An arginine on a helix of the target, endoribonuclease YbeY from Bacillota, stands out at this binding site because both chains of the starting antibody Fv meet it. Every structure and every effect on binding described here is computed rather than measured.

Target: MEITFFDEQDKIELTQQMKEAVKAALGAAERDAGVAACVNLLFTDDEGICALNREFRGIDSATDVLSFPAYELGELLEDSLDEIDAEYIDGRLFLGDIAVSLERAVRQAEEYGHGLVRETAFLALHGTLHLLGYDHMTEQDERQMTGKQRELLDSVSIGRDMDG

Starting binder: VH: EVQLVQSGAEVKKPGSSVKVSCKASGYTFTRHYMSWVRQAPGQGLEWMGEINPAYGTTYYAQKFQGRVTITADESTSTAYMELSSLRSEDTAVYYCARRGGLKLPGLAYWGQGTLVTVSS VL: NFMLTQPHSVSESPGKTVTISCTRSSGKIIGYDVQWYQQRPGSAPTTVIYRANNRFSGVPDRFSGSIDSSSNSASLTISGLKTEDEADYYCQSYDSSLKSWVFGGGTKLTVL

A model of the two together, with the target as the first chain:
Amino acid sequence: MEITFFDEQDKIELTQQMKEAVKAALGAAERDAGVAACVNLLFTDDEGICALNREFRGIDSATDVLSFPAYELGELLEDSLDEIDAEYIDGRLFLGDIAVSLERAVRQAEEYGHGLVRETAFLALHGTLHLLGYDHMTEQDERQMTGKQRELLDSVSIGRDMDG
Amino acid sequence: EVQLVQSGAEVKKPGSSVKVSCKASGYTFTRHYMSWVRQAPGQGLEWMGEINPAYGTTYYAQKFQGRVTITADESTSTAYMELSSLRSEDTAVYYCARRGGLKLPGLAYWGQGTLVTVSS
Amino acid sequence: NFMLTQPHSVSESPGKTVTISCTRSSGKIIGYDVQWYQQRPGSAPTTVIYRANNRFSGVPDRFSGSIDSSSNSASLTISGLKTEDEADYYCQSYDSSLKSWVFGGGTKLTVL
């Protein structure tokens, strides 16, 4: 997965190890989808993600991750992408944007007993699965998404016992 | 309309190699992974590996690691599967199959198959 | 790694309903990864169901798919069975530990 990283906060150091873990996790998601793809990934803080949540979702609160799909992929089949004038960057399908609060990632990493590296990869992967059309409005959808997220992280050795 | 057209049947001797081609049309070749699947006579389907044509990155089933080479030529929109050190148990129909991509993670379109017979 | 177990064969009369199971041996079955393929004699496989319960383009609505988490299995159901449905059926799922696609052993459907 080609990722364009943006760091628009100064509270938490965005390390190379964190970026490599994100690349590994999103690469697994790309392989699972079977397309060459790219995303924009914005790292922000609670204030920044709250502003995005308010502006684009009408929700006045911070969250851990937001995703902004480039397309309305409700009932789209694989071949309908040519019909919606899909955007390709250097031959890769542009899926959309992901925003992650690093402040929230730090707190969640401590709360769940995980390292920050693992939590950052988890949140970025969660956003990516949304861009790929995963839905968690029902208990079945939630179980499918949670199961897929676990399988993909295990496939790149980003497990629950990893410190980082 | 997506079409995958494979090369014709081949008869090979044990210890030799075979290279099967799969010419794609009806879509942008580099936008979807291409898998290879084989089926021995009277047997089930067996996934061999796949290629990401955008990067040339390959993934192989453990059983075939070291004997299979999957390649892609963007200029001709053609994928290739080469299987070396052939044995009689490699007698099978070999299929190329394009991954569906978004919302369809499996194999969406299949070639007609190529019979490879390995006999002395 | 895991195996997908299907019955070797099933048979049923025209107009009836048949269900073909696909049981994952280890780890949780993930419906998003589950596909079903139909293969008629002498032909290449074609996609029938993707992501457990979605019909591929042109597939009749008498074909349906489901997941049963308690038995760790997927099912393909064909109602209003027709003689043209006589084929081999394969389920498929992804093994993330081996980074490989896994097929079930296949089920021969006979329409009597």
């Amino acid at each position: 997965m080609e990722i364009t990283f943006f760091d628009e906060q100064d509270k938490i150091e965005l390390t190379q190890q964190m970026k490599e873990a994100v690349k590994a996790a999103l690469g697994a998601a790309e392989r699972d989808a079977g397309v060459a793809a790219c995303v924009n990934l914005l790292f922000t803080d609670d204030e920044g993600i709250c502003a995005l949540n308010r502006e684009f979702r009408g929700i006045d609160s911070a969250t851990d991750v937001l995703s902004f799909p480039a397309y309305e992929l409700g009932e789209l089949l694989e071949d309908s992408l040519d019909e919606i004038d899909a955007e390709y960057i250097d031959g890769r399908l542009f899926l959309g944007d992901i925003a992650v609060s690093l402040e929230r990632a730090v707190r969640q990493a401590e709360e769940y007993g995980h390292g920050l590296v693992r939590e950052t990869a988890f949140l970025a992967l969660h956003g990516t699965l949304h861009l790929l059309g995963y839905d968690h409005m029902t208990e079945q959808d939630e179980r499918q998404m949670t199961g897929k997220q676990r399988e993909l992280l295990d496939s790149v050795s980003i497990g629950r016992d990893m410190d980082g | 309309e997506v079409q995958l057209v494979q090369s014709g049947a081949e008869v090979k001797k044990p210890g030799s190699s075979v290279k099967v081609s799969c010419k794609a049309s009806g879509y942008t070749f580099t936008r979807h992974y291409m898998s290879w699947v084989r089926q021995a006579p009277g047997q089930g389907l067996e996934w061999m590996g796949e290629i990401n044509p955008a990067y040339g990155t390959t993934y192989y089933a453990q059983k075939f690691q070291g004997r299979v080479t999957i390649t892609a030529d963007e200029s001709t929109s053609t994928a290739y599967m080469e299987l070396s050190s052939l044995r009689s148990e490699d007698t099978a129909v070999y299929y190329c199959a394009r991954r569906g991509g978004l919302k369809l993670p499996g194999l969406a379109y299949w070639g007609q198959g190529t019979l490879v017979t390995v006999s002395s | 790694n895991f195996m997908l177990t299907q019955p070797h064969s099933v048979s049923e009369s025209p107009g009836k309903t048949v269900t073909i199971s696909c049981t994952r041996s280890s780890g949780k079955i993930i419906g998003y990864d589950v596909q079903w393929y139909q293969q008629r004699p002498g032909s290449a496989p074609t996609t029938v169901i993707y992501r457990a319960n979605n019909r591929f383009s042109g597939v009749p609505d008498r074909f349906s798919g489901s997941i049963d988490s308690s038995s760790n299995s997927a099912s393909l159901t064909i109602s209003g069975l027709k003689t043209e449905d006589e084929a081999d059926y394969y389920c498929q799922s992804y093994d993330s530990s081996l980074k490989s696609w896994v097929f079930g052993g296949g089920t021969k459907l006979t329409v009597l």

Numbering is sequential along each chain, not by an antibody scheme. The arginine is target R31, and it contacts VH Y33, E50, Y59 and R99 and VL Y94 and K99. The site also includes an acidic stretch (target E78, D79 and D82) and a cluster of target leucines around VH L102. Each mutant is made from the baseline, the best design so far, and compared with it.

## Mutant 1: VH R99K

What does VH R99K do to binding? It is predicted to impair it severely. In CDR-H3, VH R99 hydrogen-bonds to the backbone of target R31 and D32 and rests on G34. With lysine, the complex cannot be modelled reliably. Charge alone apparently does not substitute for arginine's branched set of hydrogen-bond donors. The starting design remains the baseline.

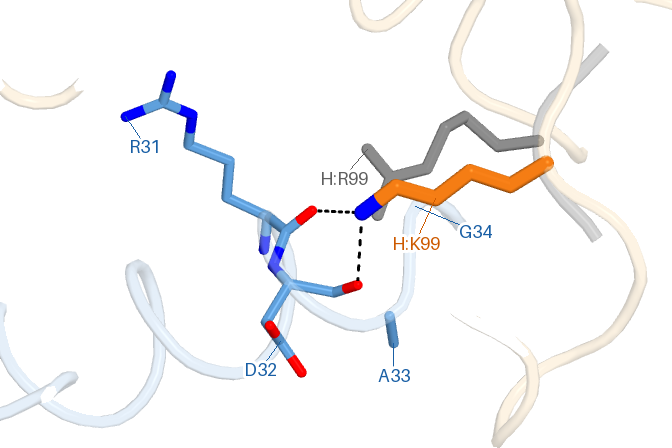
VH R99K near target R31, D32 and G34, with the old side chain gray, the new one orange and target residues blue. The close-ups each come from a single predicted structure, whose polar contacts are dashed; only those that persist from model to model count as bonds in the text.

## Mutant 2: VH N52Y, VH Y59L, VL F56Y

Could these replacements weaken the interaction? Yes, the predicted loss is large. In CDR-H2, VH Y59 lies against target R31 and VH N52 grazes target E30 and A36, while VL F56 brushes target E78. The mutant has no dependable placement. Removing a ring from beside the arginine may matter, but no replacement is isolated.

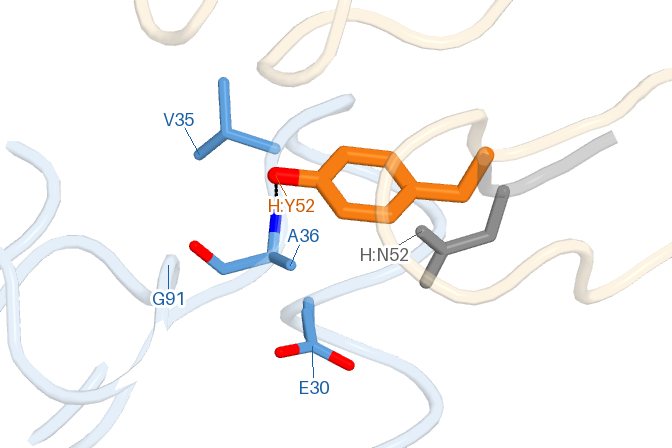
VH N52Y beside target E30, V35, A36 and G91.

## Mutant 3: VH G100P, VH Y109F, VL R51G

Would this trio compromise the binder's hold? Yes, it is expected to loosen greatly. VH Y109 hydrogen-bonds to target E78 and D79, whereas VH G100 and VL R51 make only glancing contact. The new arrangement is uncertain. Phenylalanine lacks the hydroxyl and proline restricts the CDR-H3 backbone, so either might contribute.

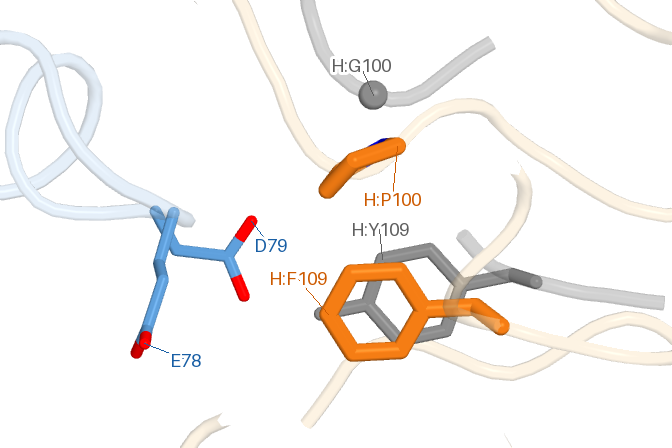
VH Y109F and G100P with target E78 and D79.

## Mutant 4: VH R99Q, L104R, P105T

What do these CDR-H3 replacements do to affinity? They sharply reduce predicted affinity. VH L104 and P105 only skim target E78 and D32, respectively, so the backbone bonds made by VH R99 seem the most to lose. Without a credible bound structure, the cause stays open.

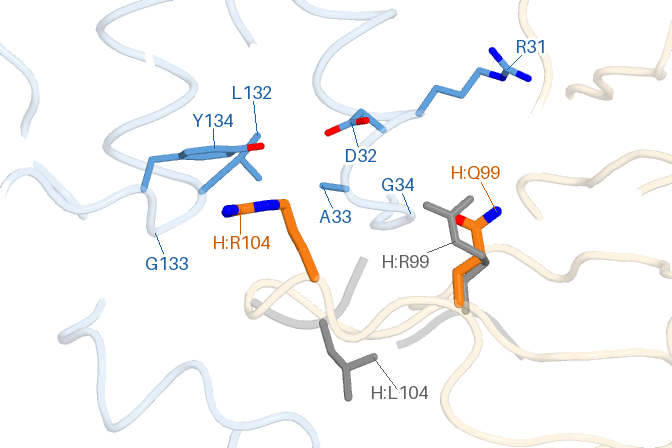
VH R99Q and L104R with target R31 to G34 and L132 to Y134.

## Mutant 5: VH Y33H, VH R98K, VL Y94L

What is the verdict on this set: tighter, looser or the same? Looser, by prediction. VH Y33 covers target R31, G34 and V35, VH R98 forms a salt bridge with target D79, and VL Y94 hydrogen-bonds to target R31. All could be disturbed, but the mutant's contacts are too uncertain to say which matters.

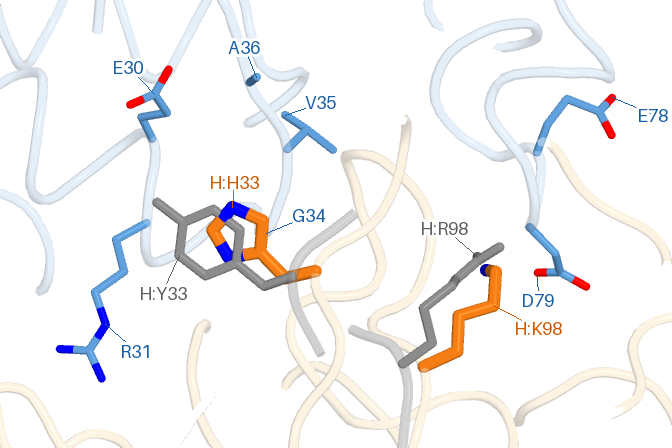
VH Y33H and R98K with target R31, G34, V35 and D79.

## Mutant 6: VH G101H

How does VH G101H affect binding? It strongly impairs computed binding. This CDR-H3 glycine sits lightly against target A33, G34 and V35, and histidine yields no convincing complex. Its rigid ring, close to the backbone, may fit poorly there.

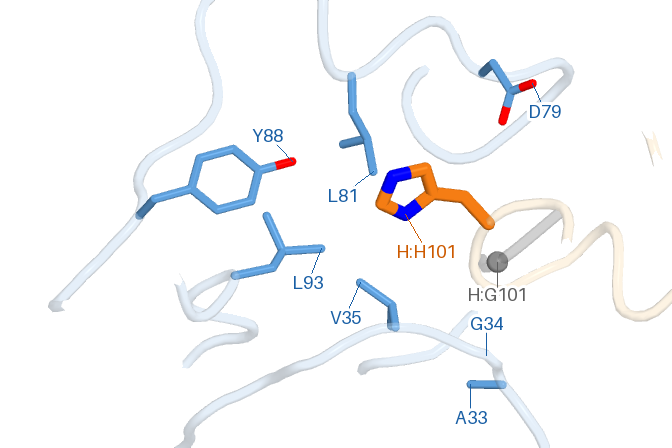
VH G101H among target A33, G34, V35, L81 and Y88.

## Mutant 7: VH R99Q, G101R, L104K

Could this combination weaken the interaction? Unlikely; predicted binding stays similar. VH Q99 gives up the arginine's backbone bonds, and VH K104 hardly reaches target E78 and D79. However, VH R101 lies along target G34 and V35, forms a salt bridge with D82 and hydrogen-bonds to Y88. Those gains plausibly offset the losses, and they suggest that position 101 can house a long, flexible side chain. The baseline is unchanged.

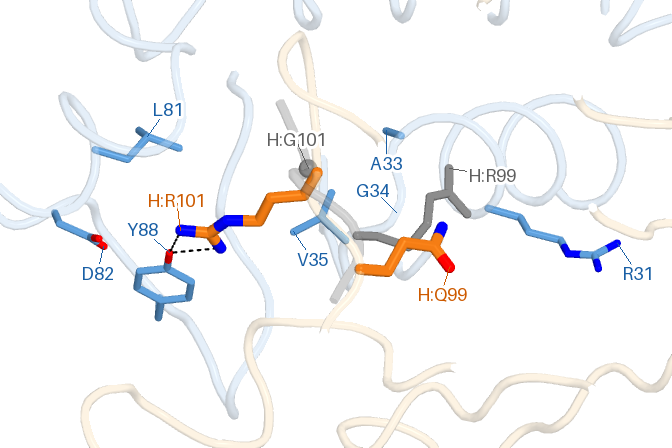
VH G101R and R99Q with target G34, V35, D82 and Y88.

## Mutant 8: VL Y32E

Would VL Y32E compromise the hold on the target? Yes, a weaker hold is predicted. This CDR-L1 tyrosine leans on target Y134. The glutamate version cannot be placed with confidence, but an acid is probably a poor substitute in a contact between aromatic rings.

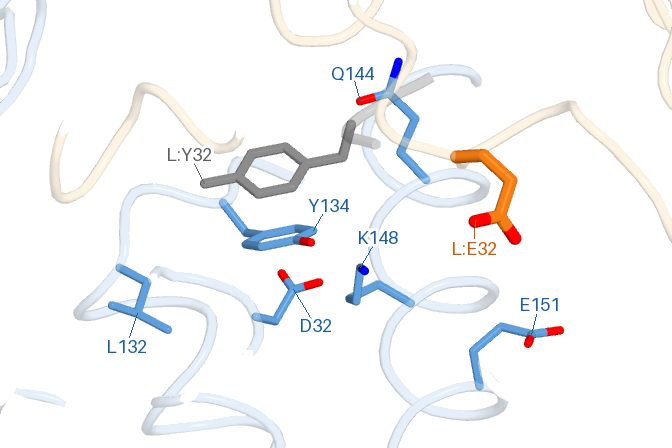
VL Y32E, laid onto the earlier design's pose, near target Y134, K148 and E151.

## Mutant 9: VL Y32D

What does VL Y32D do to affinity? It lowers predicted affinity, again leaving the complex uncertain. Both acids fare worse than tyrosine, which points to the lost ring contact with target Y134, or to unwelcome charge near target D32 and E151.

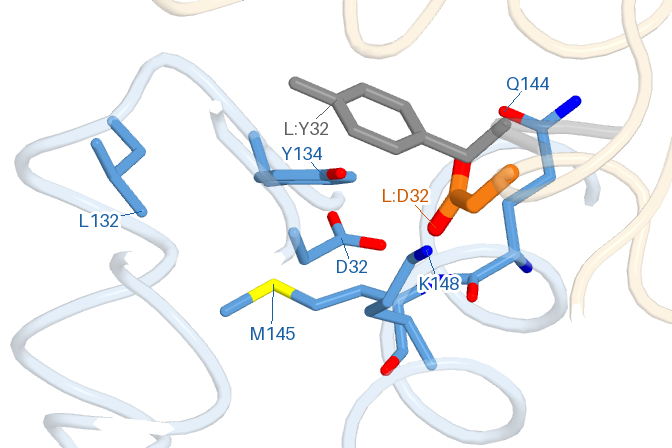
VL Y32D near target D32, Y134 and K148.

## Mutant 10: VH K103R

Is binding tighter, looser or the same with VH K103R? Tighter, as modelled. In CDR-H3, the lysine hydrogen-bonds to the backbone of target L73 and G74. Arginine instead bonds to the backbone of target L132 and G133 and settles against L76, L132 and Y134, while its main chain pairs with that of target L76. Bridging two stretches of the target may explain the gain, along with new contacts from VH H32 to target S80 and L81. This mutant becomes the baseline.

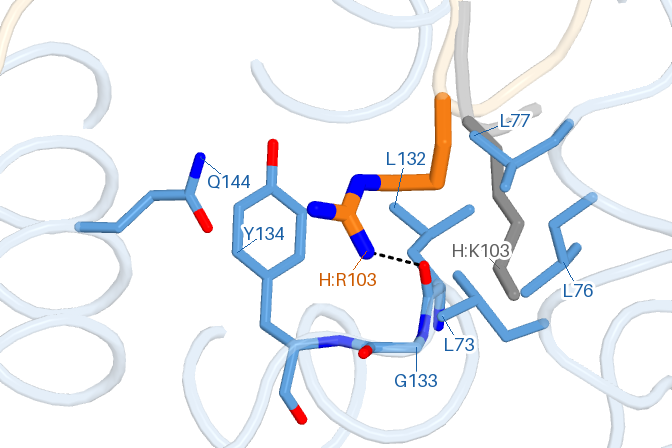
VH K103R with target L73, L76, L132, G133 and Y134.

## Mutant 11: VH Y33D

What effect does VH Y33D have on binding? It is expected to impair it badly. In the baseline, this CDR-H1 tyrosine hydrogen-bonds to target E30 and spreads over R31, G34 and V35. No trustworthy structure emerges with aspartate, which probably loses that coverage and brings negative charge toward target E30.

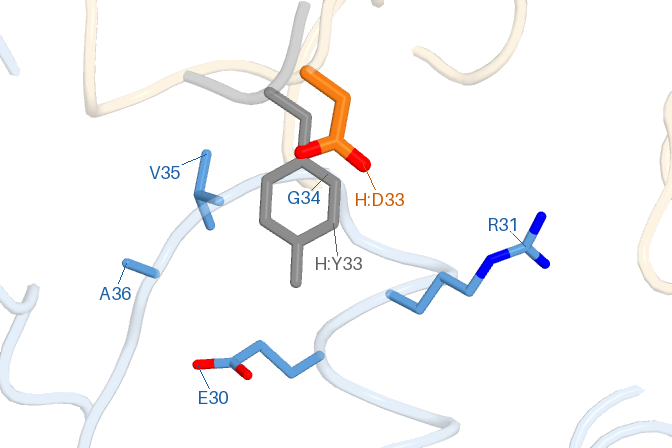
VH Y33D beside target E30, R31, G34 and V35.

## Mutant 12: VH R103L

Could VH R103L weaken the interaction? Yes, it is predicted to be far weaker. The new contacts are unclear, but a leucine side chain cannot hydrogen-bond to target L132 and G133 as arginine does. Hydrophobic character alone seems insufficient here, despite the neighbouring target leucines.

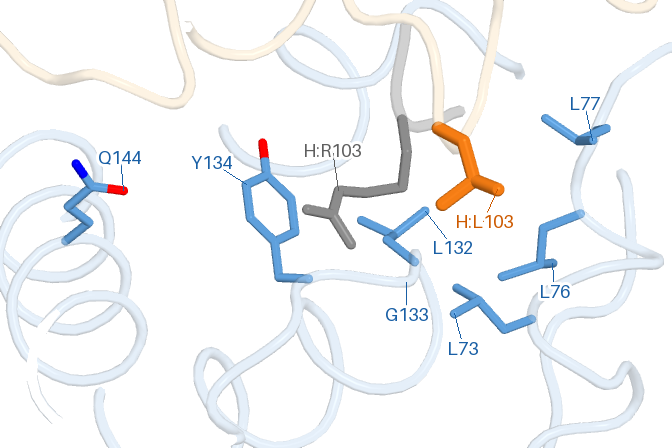
VH R103L with target L76, L132, G133 and Y134.

## Mutant 13: VH G100Y

Would VH G100Y compromise the binder's hold? Yes, severely, according to the prediction. The glycine just skirts target A33, V35 and D79, and tyrosine leaves the docking unresolved. Together with the earlier set containing proline, this suggests that CDR-H3 benefits from glycine's small size or flexibility here.

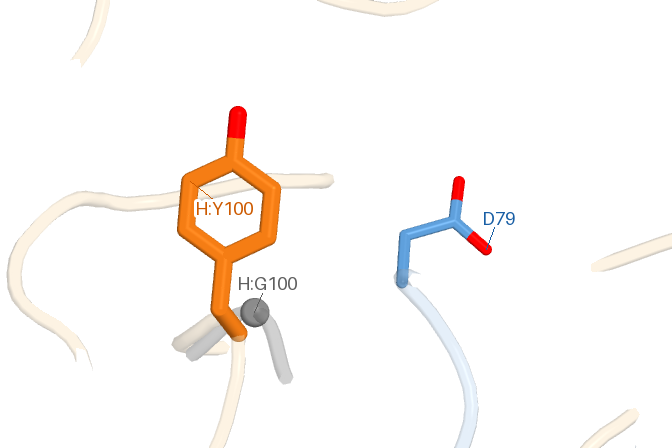
VH G100Y, laid onto the earlier design's pose, beside target D79.

## Mutant 14: VH L104N

What happens to affinity with VH L104N? Predicted affinity rises. Leucine presses on target D79, whereas asparagine only brushes A33 and D79. Elsewhere, VL I30 gains contact with target K148 and E151, and the VL G31 backbone bonds to target Q144, though some other packing is lost. Removing a greasy group from beside an acid may help, but the local contacts do not settle the reason. The new baseline carries VH K103R and L104N.

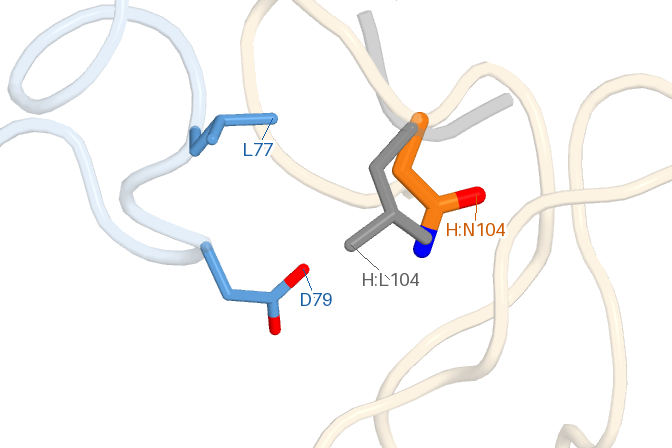
VH L104N beside target L77 and D79.

## Mutant 15: VH R31V

Does VH R31V make binding tighter, looser or the same? About the same, as computed. This CDR-H1 arginine forms a salt bridge with target D82 and a hydrogen bond to Y88. Valine loses both, but still touches target Y88 and adds a main-chain bond with target A36. The salt bridge therefore looks dispensable. Valine is not carried forward.

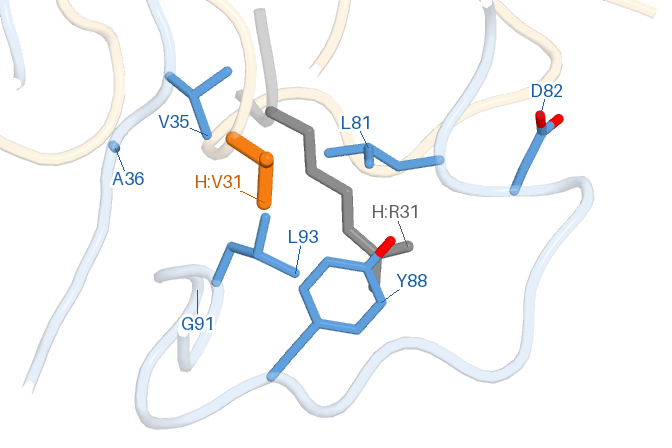
VH R31V with target A36, L81, D82 and Y88.

## Mutant 16: VH Y27V, VH L102V, VL G31R

What do these replacements do to binding? They greatly impair predicted binding, and the binder shifts. VH L102 nestles among target V35, L76, L81, L93 and L95, of which valine reaches only V35 and L76. VL R31 loses glycine's bond to target Q144 and approaches the like charge of target R150, while VH position 27 stays peripheral. An underfilled pocket and charge repulsion are both plausible causes, and cannot be separated.

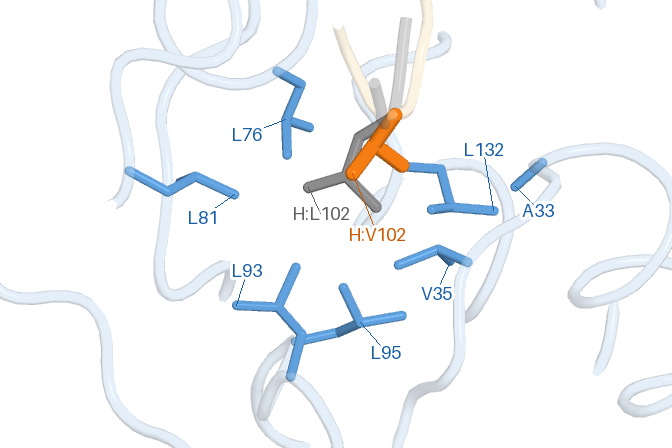
VH L102V among target V35, L76, L81, L93 and L95.

## Mutant 17: VH R31N, Y55Q, R103Y

Could these replacements weaken the interaction? Unlikely; they are predicted to strengthen it. VH N31 exchanges the salt bridge with target D82 for a hydrogen bond and keeps its contacts with target L81 and Y88. VH Q55 retains a hydrogen bond to target R92 without the ring's packing. VH Y103 still lies against target L76, L77 and G133, losing the bond to G133 but making a main-chain bond with L76. VH L102 also reaches target Y71, and VL K99 bonds to the backbone of target S155. The credit belongs to the set, which is carried forward.

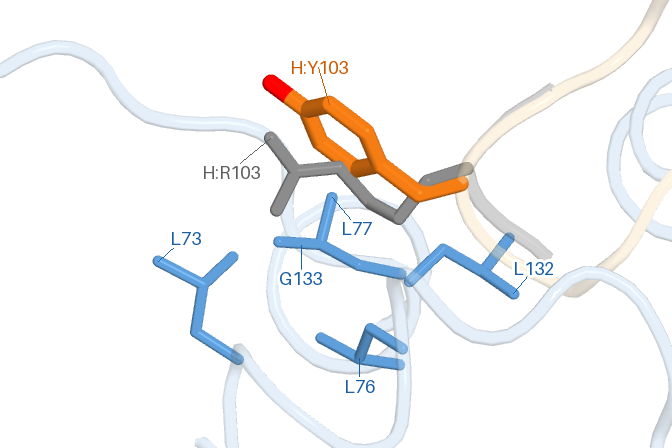
VH R103Y with target L76, L77 and G133.

## What this target wants

The best design overall is mutant 17, predicted to bind far better than the start. It carries VH R31N, Y55Q, K103Y and L104N, with VL unchanged.

Final binder: VH: EVQLVQSGAEVKKPGSSVKVSCKASGYTFTNHYMSWVRQAPGQGLEWMGEINPAQGTTYYAQKFQGRVTITADESTSTAYMELSSLRSEDTAVYYCARRGGLYNPGLAYWGQGTLVTVSS VL: NFMLTQPHSVSESPGKTVTISCTRSSGKIIGYDVQWYQQRPGSAPTTVIYRANNRFSGVPDRFSGSIDSSSNSASLTISGLKTEDEADYYCQSYDSSLKSWVFGGGTKLTVL

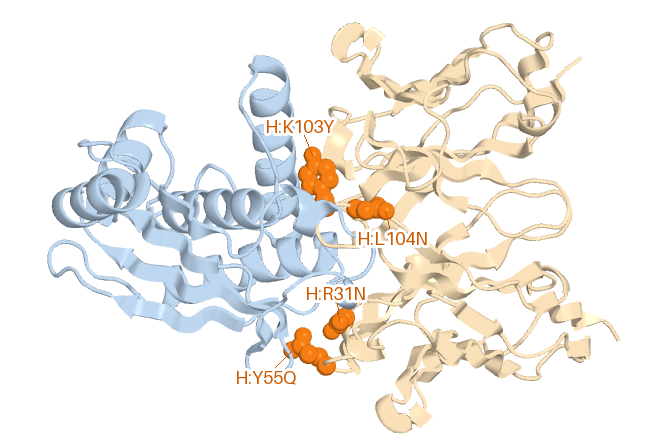
The whole final complex, with the target pale blue, the binder pale orange and side chains that differ from the start as orange spheres.

The predictions favor surrounding target R31 with tyrosines at VH 33, VH 59 and VL 94 and an acid at VH 50, while VH R99 bonds to the target backbone there. They also favor leucine at VH 102 in the hydrophobic pocket and tyrosine at VL 32 against target Y134. At VH 103, a long side chain with a flat end appears to suit the span from target L76 to G133: arginine helps by itself, and tyrosine works within a combination. Near the target's acidic stretch, neutral polar groups suffice, with asparagine preferred to leucine at VH 104 and accepted at VH 31.

The predictions disfavor acids at VH 33 and VL 32, lysine at VH 99, tyrosine in place of VH G100, histidine at VH 101 and leucine at VH 103. Shortening VH L102 or placing positive charge near target R150 also looks risky, although those changes are only seen together.